User: Which surface of the putative HNH nuclease YajD does this 65-residue minibinder cover?

Target: MAMKPLRPCRHPGCPELTREGYCPRHKPKRAGRRVSAQWHGWYSLPVWTGDLRPNQLMREPWCRECARRGIRTRATVVDHIQPHRGNWARFIDRDNLQSLCKSCHDRKTALEMAAEKRQNRGHF

Starting binder: SRLERLIREAERLRDKYAGGPKAPMYETLVEIARKARRALEQGDYANAQYYRNLARSIIRALKQQ

Folding the sequences together gives this model.
Amino acid sequence: MAMKPLRPCRHPGCPELTREGYCPRHKPKRAGRRVSAQWHGWYSLPVWTGDLRPNQLMREPWCRECARRGIRTRATVVDHIQPHRGNWARFIDRDNLQSLCKSCHDRKTALEMAAEKRQNRGHF
Amino acid sequence: SRLERLIREAERLRDKYAGGPKAPMYETLVEIARKARRALEQGDYANAQYYRNLARSIIRALKQQ
Repeated sequence: MAMKPLRPCRHPGCPELTREGYCPRHKPKRAGRRVSAQWHGWYSLPVWTGDLRPNQLMREPWCRECARRGIRTRATVVDHIQPHRGNWARFIDRDNLQSLCKSCHDRKTALEMAAEKRQNRGHF
Repeated sequence: SRLERLIREAERLRDKYAGGPKAPMYETLVEIARKARRALEQGDYANAQYYRNLARSIIRALKQQ
């Protein structure tokens, strides 16, 4: 593949090549699907950038969380309601997408990171 | 029809790559293509167009490897 250079997995001693830093095998099992190399590039795919994201923002242009609170705020992030964790069907499922403003998305991410920090895990 | 050709292509790809590392992606491709046909049969042209375009985009993404 000529899109990005293949590079060795960043896990010490791993011979696997990847475009995104870590191969799928070396993502932690508890969150390996999320920060794993196997789905890191999914958000760069034309299916996401050209179809899933723009269609979701067209369908739901306002932040869902702000709307729940009666506040109209433009969405700038398309978020997976249920983390896909490397599950392709969950990743492309239109019903598993919501539109959020950056503030609400950052808040959700922070809560998820805090929960995972007790387990020493990253997120994505 | 173009939609029927799309569905047959998706099914061929699913069968060709069954058991492989991307099998779930091809299985989902078939589901999406069939959703386009169902929407079209119901007169839901907006969703028919949506699912047809999504299926094509998935095929393009999978062929880039």

Expert: It covers a largely helical patch where the target's hydrophobic Trp42, Val47, Leu52, Trp88 and Ile92 lie alongside polar Asp51, Asn55 and Arg94. The binder meets it with Met25, Thr28 and Ile32 from helix 2, and Asn47, Tyr50, Tyr51, Leu54, Ser57 and Ile58 from helix 3. Every structure here, and every gain, loss or tie, is computed rather than measured. Each round makes its substitutions in the incumbent, the best design so far, and is compared with it.

User: What does Met25Gln do?

Expert: Met25, on helix 2, rests against the target's Trp42 and Trp88. The variant ranks lower, so the starting design stays. Gln25 keeps Trp88 but loses Trp42, although the binder's Thr28 and Ala61 now reach the target's Ala89 and Val47, respectively. A polar amide probably suits the two aromatic rings less well than methionine does.

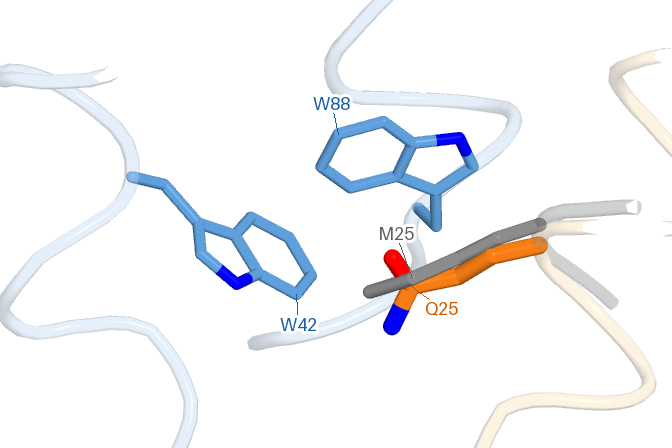
Met25Gln beside Trp42 and Trp88, with the old side chain gray, the new one orange and target residues blue. Here and below, any dashes link polar atoms that lie close in one sampled model; the discussion ignores those that don't recur across predictions.

User: How about Thr28Leu?

Expert: Thr28, also on helix 2, sits against the target's Trp88 and Ile92. Leucine is predicted to bind far worse. No reliable binding arrangement emerges, so there are no new contacts to read, but the larger side chain may crowd this spot.

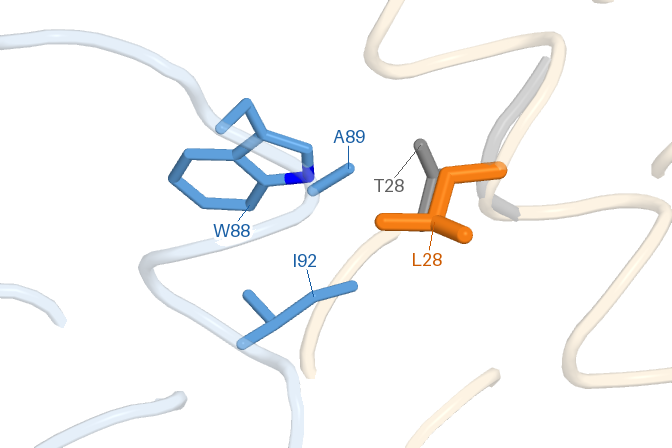
Thr28Leu laid onto the earlier pose, near target Trp88, Ala89 and Ile92.

User: And Ser57Arg, on helix 3?

Expert: Ser57 touches the target's Val47 and hydrogen-bonds to both its backbone and Asp51. Arginine is expected to reduce affinity sharply, and the binder's placement becomes uncertain. Despite a charge complementary to Asp51, it is probably too long to make serine's close-range bonds.

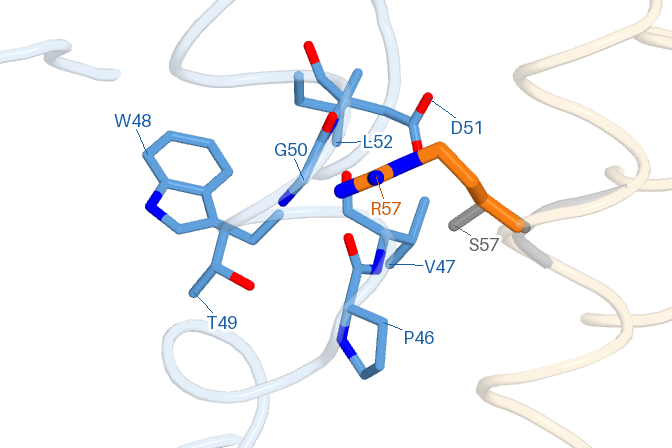
Ser57Arg overlaid on the earlier pose, beside the target stretch from Pro46 to Leu52.

User: What if Thr28Met and Leu54Asp come together?

Expert: Thr28 contacts the target's Trp88 and Ile92, while Leu54 on helix 3 leans on its Leu52. The pair ranks far lower and yields no dependable complex. Extra bulk at 28 or a charge against a hydrophobic neighbor could be responsible; this round cannot separate them.

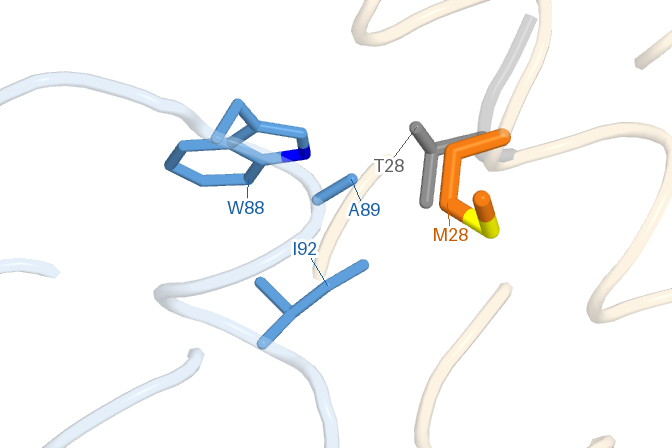
Thr28Met placed on the earlier pose, with target Trp88, Ala89 and Ile92.

User: What about Leu54Arg alone?

Expert: This replaces the same leucine against the target's Leu52. Predicted binding is much worse, with no settled position for the binder. The likely cost is trading hydrophobic packing for a long, charged group that prefers water.

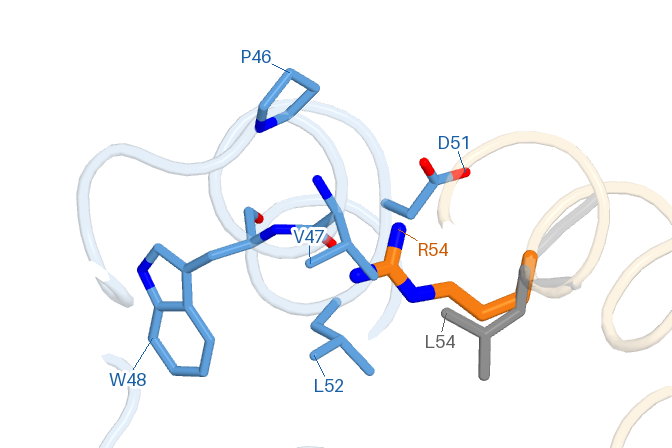
Leu54Arg superimposed on the earlier pose, near target Val47, Asp51 and Leu52.

User: How does Asn47Asp fare?

Expert: The binder's Asn47, on helix 3, hydrogen-bonds to the target's Arg94. Aspartate is expected to enhance affinity, and this variant becomes the incumbent. The contact is now a salt bridge. Aspartate has nearly the same shape as asparagine, so it plausibly adds charge attraction without disturbing the fit.

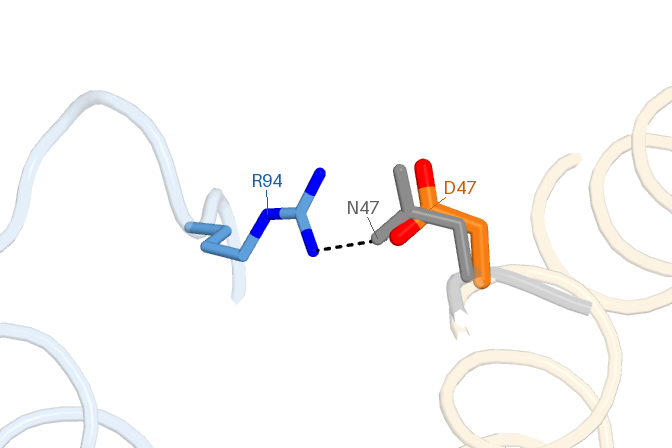
Asn47Asp next to target Arg94.

User: What happens with Ile58Asn?

Expert: Ile58, on helix 3, lies against the target's Trp88. The variant ranks far below the incumbent. The binder shifts, with Asn58 meeting the target's Pro46 and Val47 and bonding to the Val47 backbone. The binder's Pro24 and Thr28 make new interactions with Trp88, and its Tyr50 bonds to the target's Asp51. However, the Asp47 salt bridge disappears, as does the packing of Ile32 and Tyr50 against the target's Ile92 and Asn55. The new hydrogen bonds apparently cannot repay those losses.

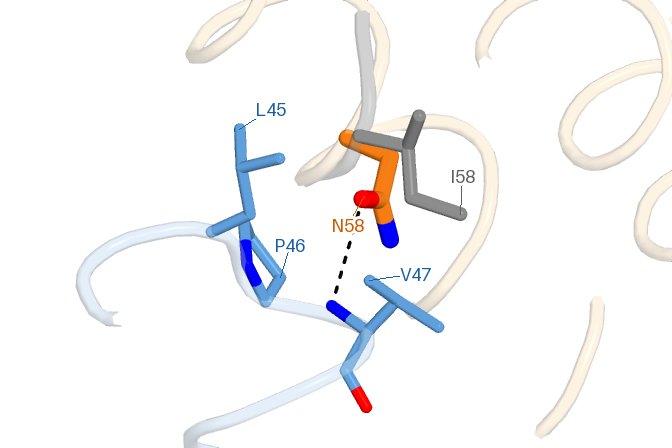
Ile58Asn with the old binder laid onto the new pose, near target Leu45, Pro46 and Val47.

User: What does Thr28Val give?

Expert: It swaps threonine's hydroxyl for a methyl beside the target's Trp88 and Ile92. In this incumbent, it is predicted to bind far worse, and no trustworthy pose results. Size hardly explains that. The hydroxyl may help in this background, but there are no contacts to confirm it.

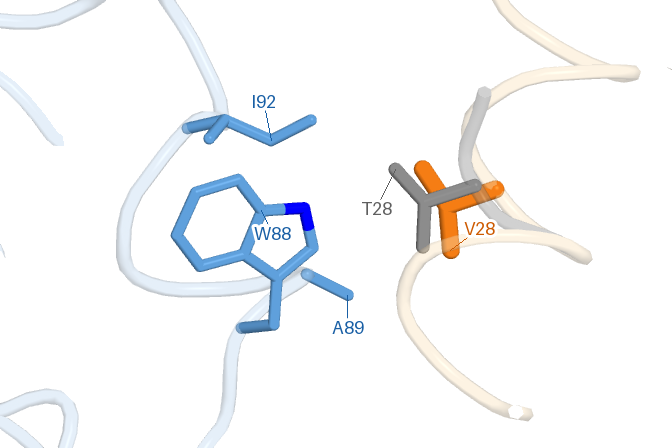
Thr28Val laid onto the earlier pose, beside target Trp88, Ala89 and Ile92.

User: And Met25Trp with Thr28Asn?

Expert: Both original residues touch the target's Trp88, with Met25 also reaching Trp42 and Thr28 reaching Ile92. Together the substitutions are expected to reduce affinity greatly. The binding geometry is unresolved, and either the bulky ring or the polar amide could be the cause.

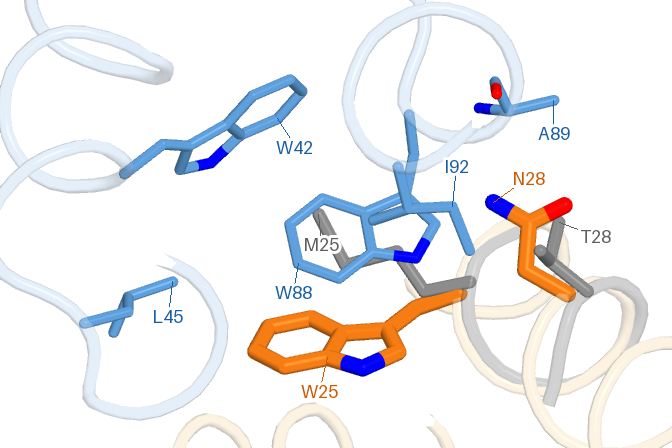
Met25Trp and Thr28Asn overlaid on the earlier pose, among target Trp42, Leu45, Trp88, Ala89 and Ile92.

User: How does Thr28Ile compare?

Expert: Isoleucine keeps the branching of threonine, which contacts the target's Trp88 and Ile92. It ranks much lower, without a credible docked arrangement. As with leucine, added bulk is a plausible problem, perhaps compounded by the missing hydroxyl.

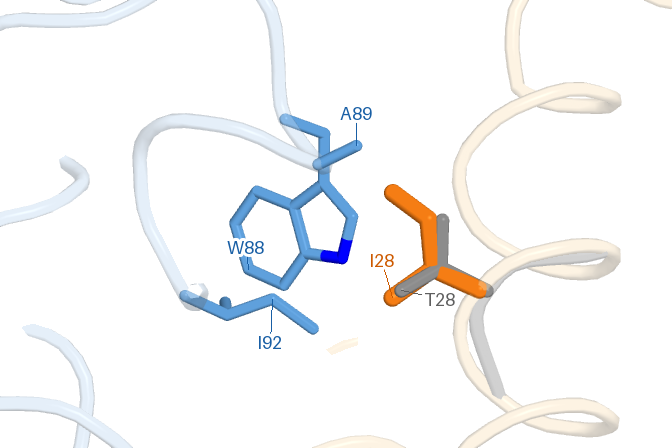
Thr28Ile placed on the earlier pose, near target Trp88, Ala89 and Ile92.

User: What about Ala61Ser?

Expert: Ala61, late in helix 3, touches the target's loop residue Leu45. Serine is predicted to bind better and joins Asp47 in the incumbent. It keeps Leu45, reaches the target's Val47 and hydrogen-bonds to that residue's backbone, while the binder's Gln64 picks up the target's Pro46. The gain probably comes from engaging more of this stretch than alanine can.

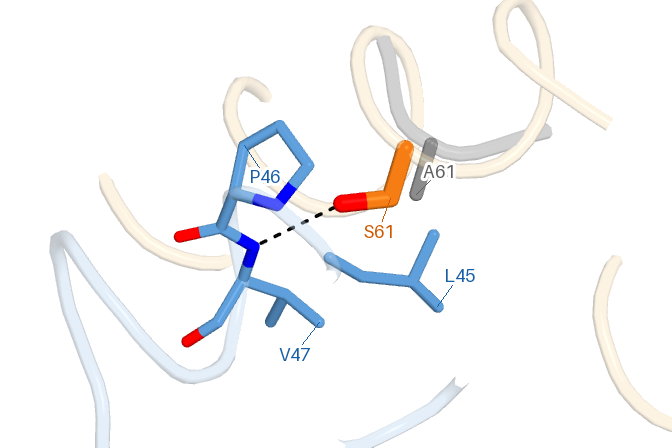
Ala61Ser beside target Leu45, Pro46 and Val47.

User: What is the effect of Glu31Gln?

Expert: Glu31, on helix 2, has no lasting contact with the target. The variant ranks about the same and is not kept. Gln31 also stays clear, though Thr28 gains a contact with the target's Ala89. The charge at 31 seems to matter little.

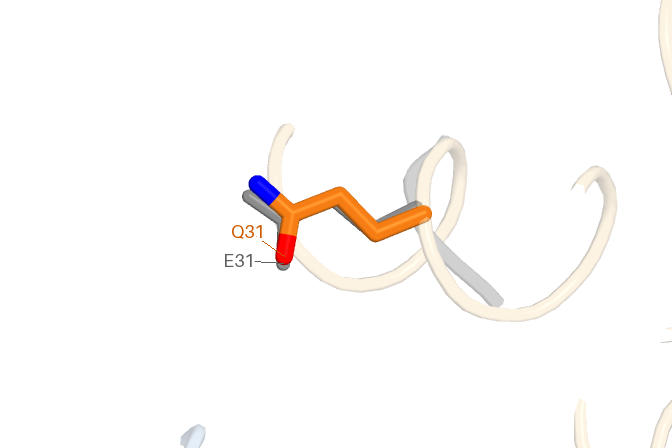
Glu31Gln, with no target residue near enough to draw.

User: And Ser57Gln?

Expert: In the incumbent, Ser57 nestles against the target's Val47 and Asp51 and hydrogen-bonds to Asp51. Glutamine is expected to reduce affinity substantially. It still touches both residues, but the hydrogen bond is gone and the binder's Ile32 loses the target's Ile92. The longer side chain may nudge the surfaces apart.

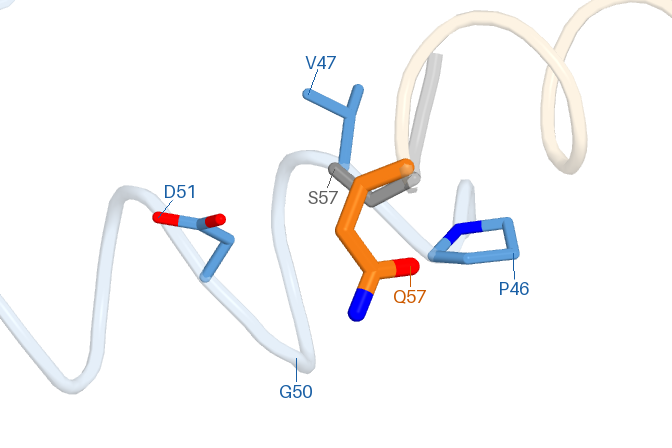
Ser57Gln with target Pro46, Val47, Gly50 and Asp51.

User: How does Ser57Glu do?

Expert: It replaces the same serine, bonded to the target's Asp51 and touching Val47. This design ranks far lower. Glutamate retains the packing but, like glutamine, loses the hydrogen bond and the Ile32 contact. Repulsion from Asp51 may contribute, yet positive, neutral and negative replacements all fare badly, which points to length.

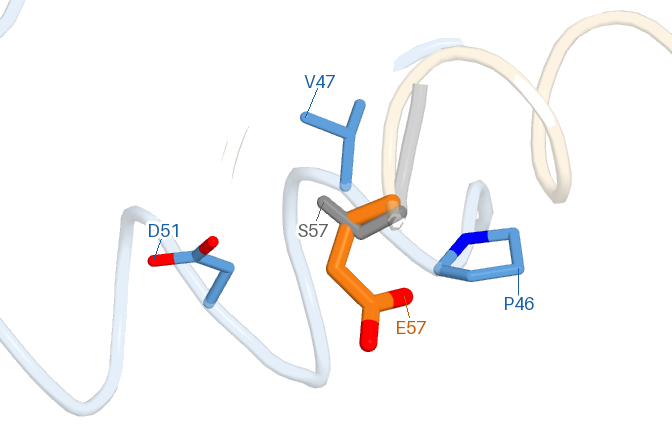
Ser57Glu near target Pro46, Val47 and Asp51.

User: What about Asn53Asp together with Ser61Ala?

Expert: Asn53, on helix 3, only grazes the target's Asp51, while Ser61 contacts its Leu45 and Val47 and bonds to the Val47 backbone. The combination is predicted to bind far worse. Ala61 keeps both contacts without the bond, and Asp53 remains at the fringe of Asp51. Undoing the serine's gain presumably explains part of the drop, and placing like charges near each other may add to it.

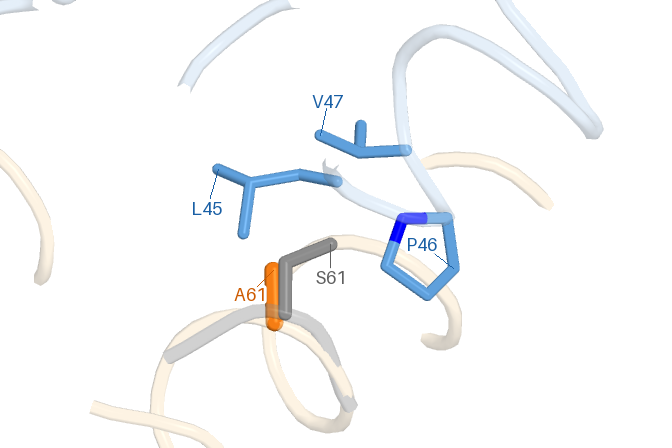
Ser61Ala alongside target Leu45, Pro46 and Val47.

User: What comes of Leu54Asn?

Expert: Leu54 is the binder's contact with the target's Leu52. Asparagine ranks much lower, and no convincing complex is found. Since an uncharged residue of similar size also fares poorly, lost hydrophobic packing is the simplest reading of all three replacements here.

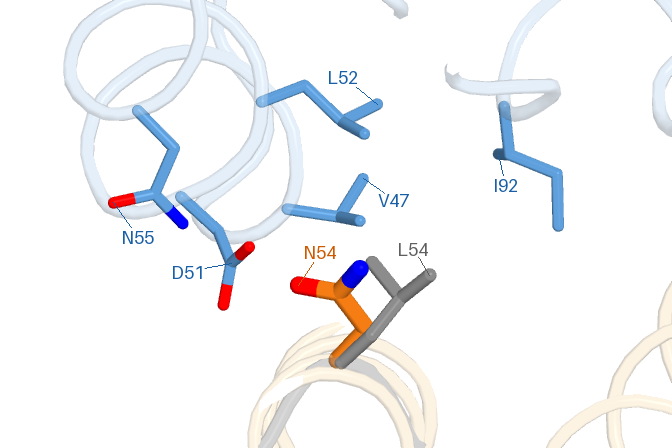
Leu54Asn superimposed on the earlier pose, amid target Val47, Asp51, Leu52, Asn55 and Ile92.

User: And Met25Tyr?

Expert: Met25 lies against the target's Trp42 and Trp88. With tyrosine, expected affinity is essentially unchanged, so methionine stays. Tyr25 holds both contacts, suggesting that an aromatic ring can supply the nonpolar surface that glutamine lacks.

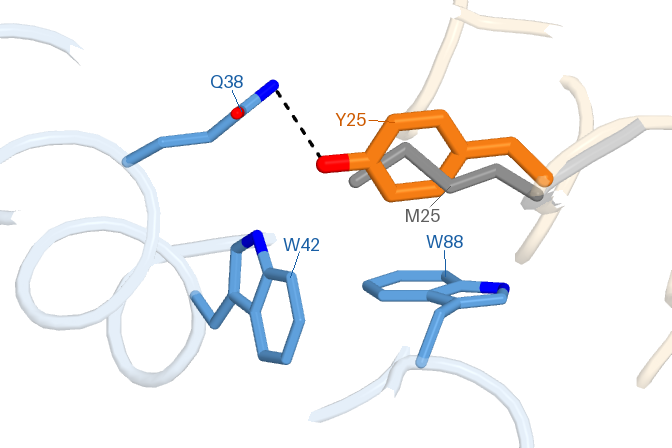
Met25Tyr with target Gln38, Trp42 and Trp88.

User: What happens when Ala23Ser accompanies Thr28Val?

Expert: Ala23, on helix 2, makes no consistent target contact, whereas Thr28 meets the target's Trp88 and Ile92. The pair ranks level with the incumbent and is not carried forward. Ser23 stays off the target, and Val28 touches Trp88, Ala89 and Ile92. The binder's Leu62 takes over from Ile58 against Trp88. Valine is therefore tolerated here despite its earlier result. Ser61, acquired since then, or Ser23 might make the difference, but the contacts do not settle which.

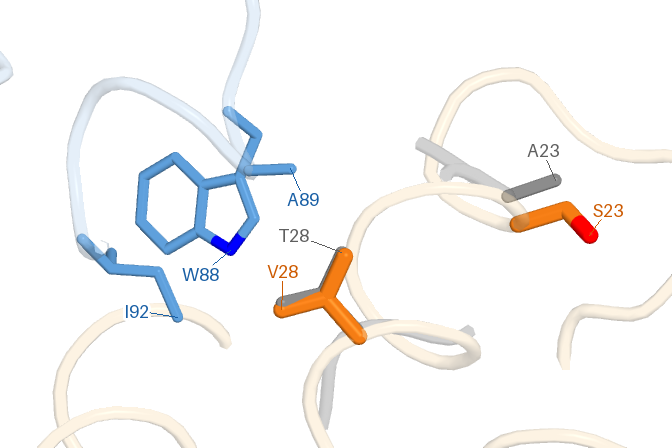
Thr28Val and Ala23Ser, with target Trp88, Ala89 and Ile92.

User: How about Tyr50Phe with Ser61Leu?

Expert: Tyr50, on helix 3, rests on the target's Arg94, and Ser61 touches its Leu45 and Val47, with a bond to the Val47 backbone. The pair is predicted to bind better and becomes the incumbent. Phe50 spreads across the target's Asp51, Leu52, Asn55 and Arg94. Leu61 gives up Val47 and the bond but spans Leu45 and Trp88.

Elsewhere, the binder's Thr28 gains a hydrogen bond to Trp88 and contact with Ala89, and its Tyr51 settles against Arg94. Met25, Ile58 and Gln64 lose the target's Trp42, Trp88 and Pro46, respectively. Broader nonpolar packing may outweigh those losses, though neither substitution can be credited alone.

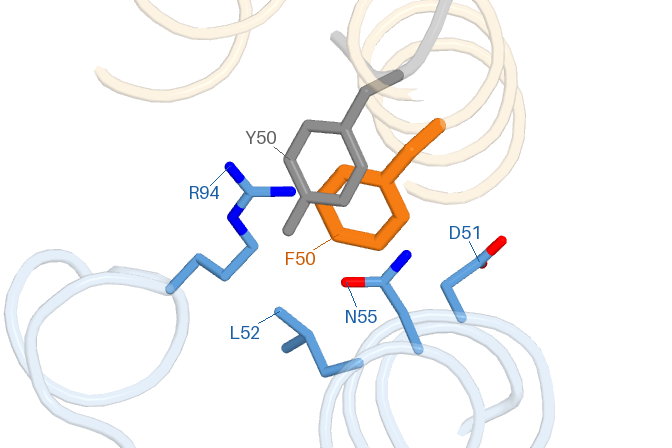
Tyr50Phe among target Asp51, Leu52, Asn55 and Arg94.

User: Which design is best overall?

Expert: That incumbent, which differs from the start by Asn47Asp, Tyr50Phe and Ala61Leu. It ranks far higher than the starting binder, and its interface is predicted with confidence.

Final binder: SRLERLIREAERLRDKYAGGPKAPMYETLVEIARKARRALEQGDYADAQFYRNLARSIIRLLKQQ

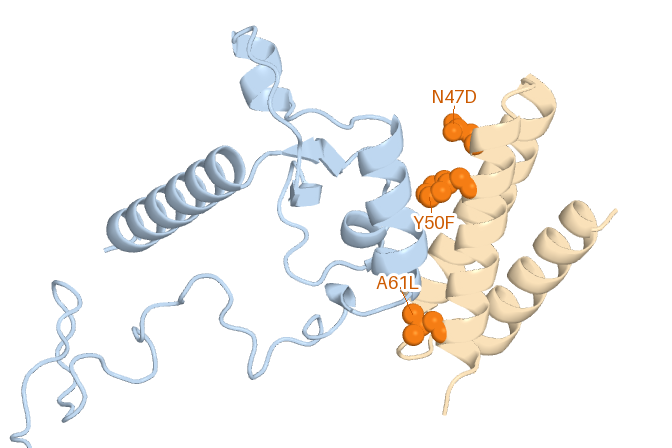
The whole final complex, with the target pale blue, the binder pale orange and side chains that differ from the start as orange spheres.

User: So what does this target want from a binder?

Expert: The predictions favor a hydrophobic center with a few closely fitted polar contacts. On helix 3, that means leucine at 54 against the target's Val47, Leu52 and Ile92, and isoleucine at 58 near its Trp88 and Ile92. They favor aspartate at 47 to pair with the target's Arg94, which the binder's Tyr51 also holds, and a small serine at 57 to bond with the target's Asp51. Serine outranks alanine at 61, and leucine there ranks higher still when paired with phenylalanine at 50.

On helix 2, they favor methionine or tyrosine at 25 beside the target's tryptophans, and compact threonine at 28, where valine is tolerated only in one setting. Ile32 adds packing against the target's Ile92.

The predictions argue against polar or charged residues at 54, asparagine at 58, glutamine at 25, long side chains at 57, bulkier ones at 28 and, less certainly, a negative charge at 53.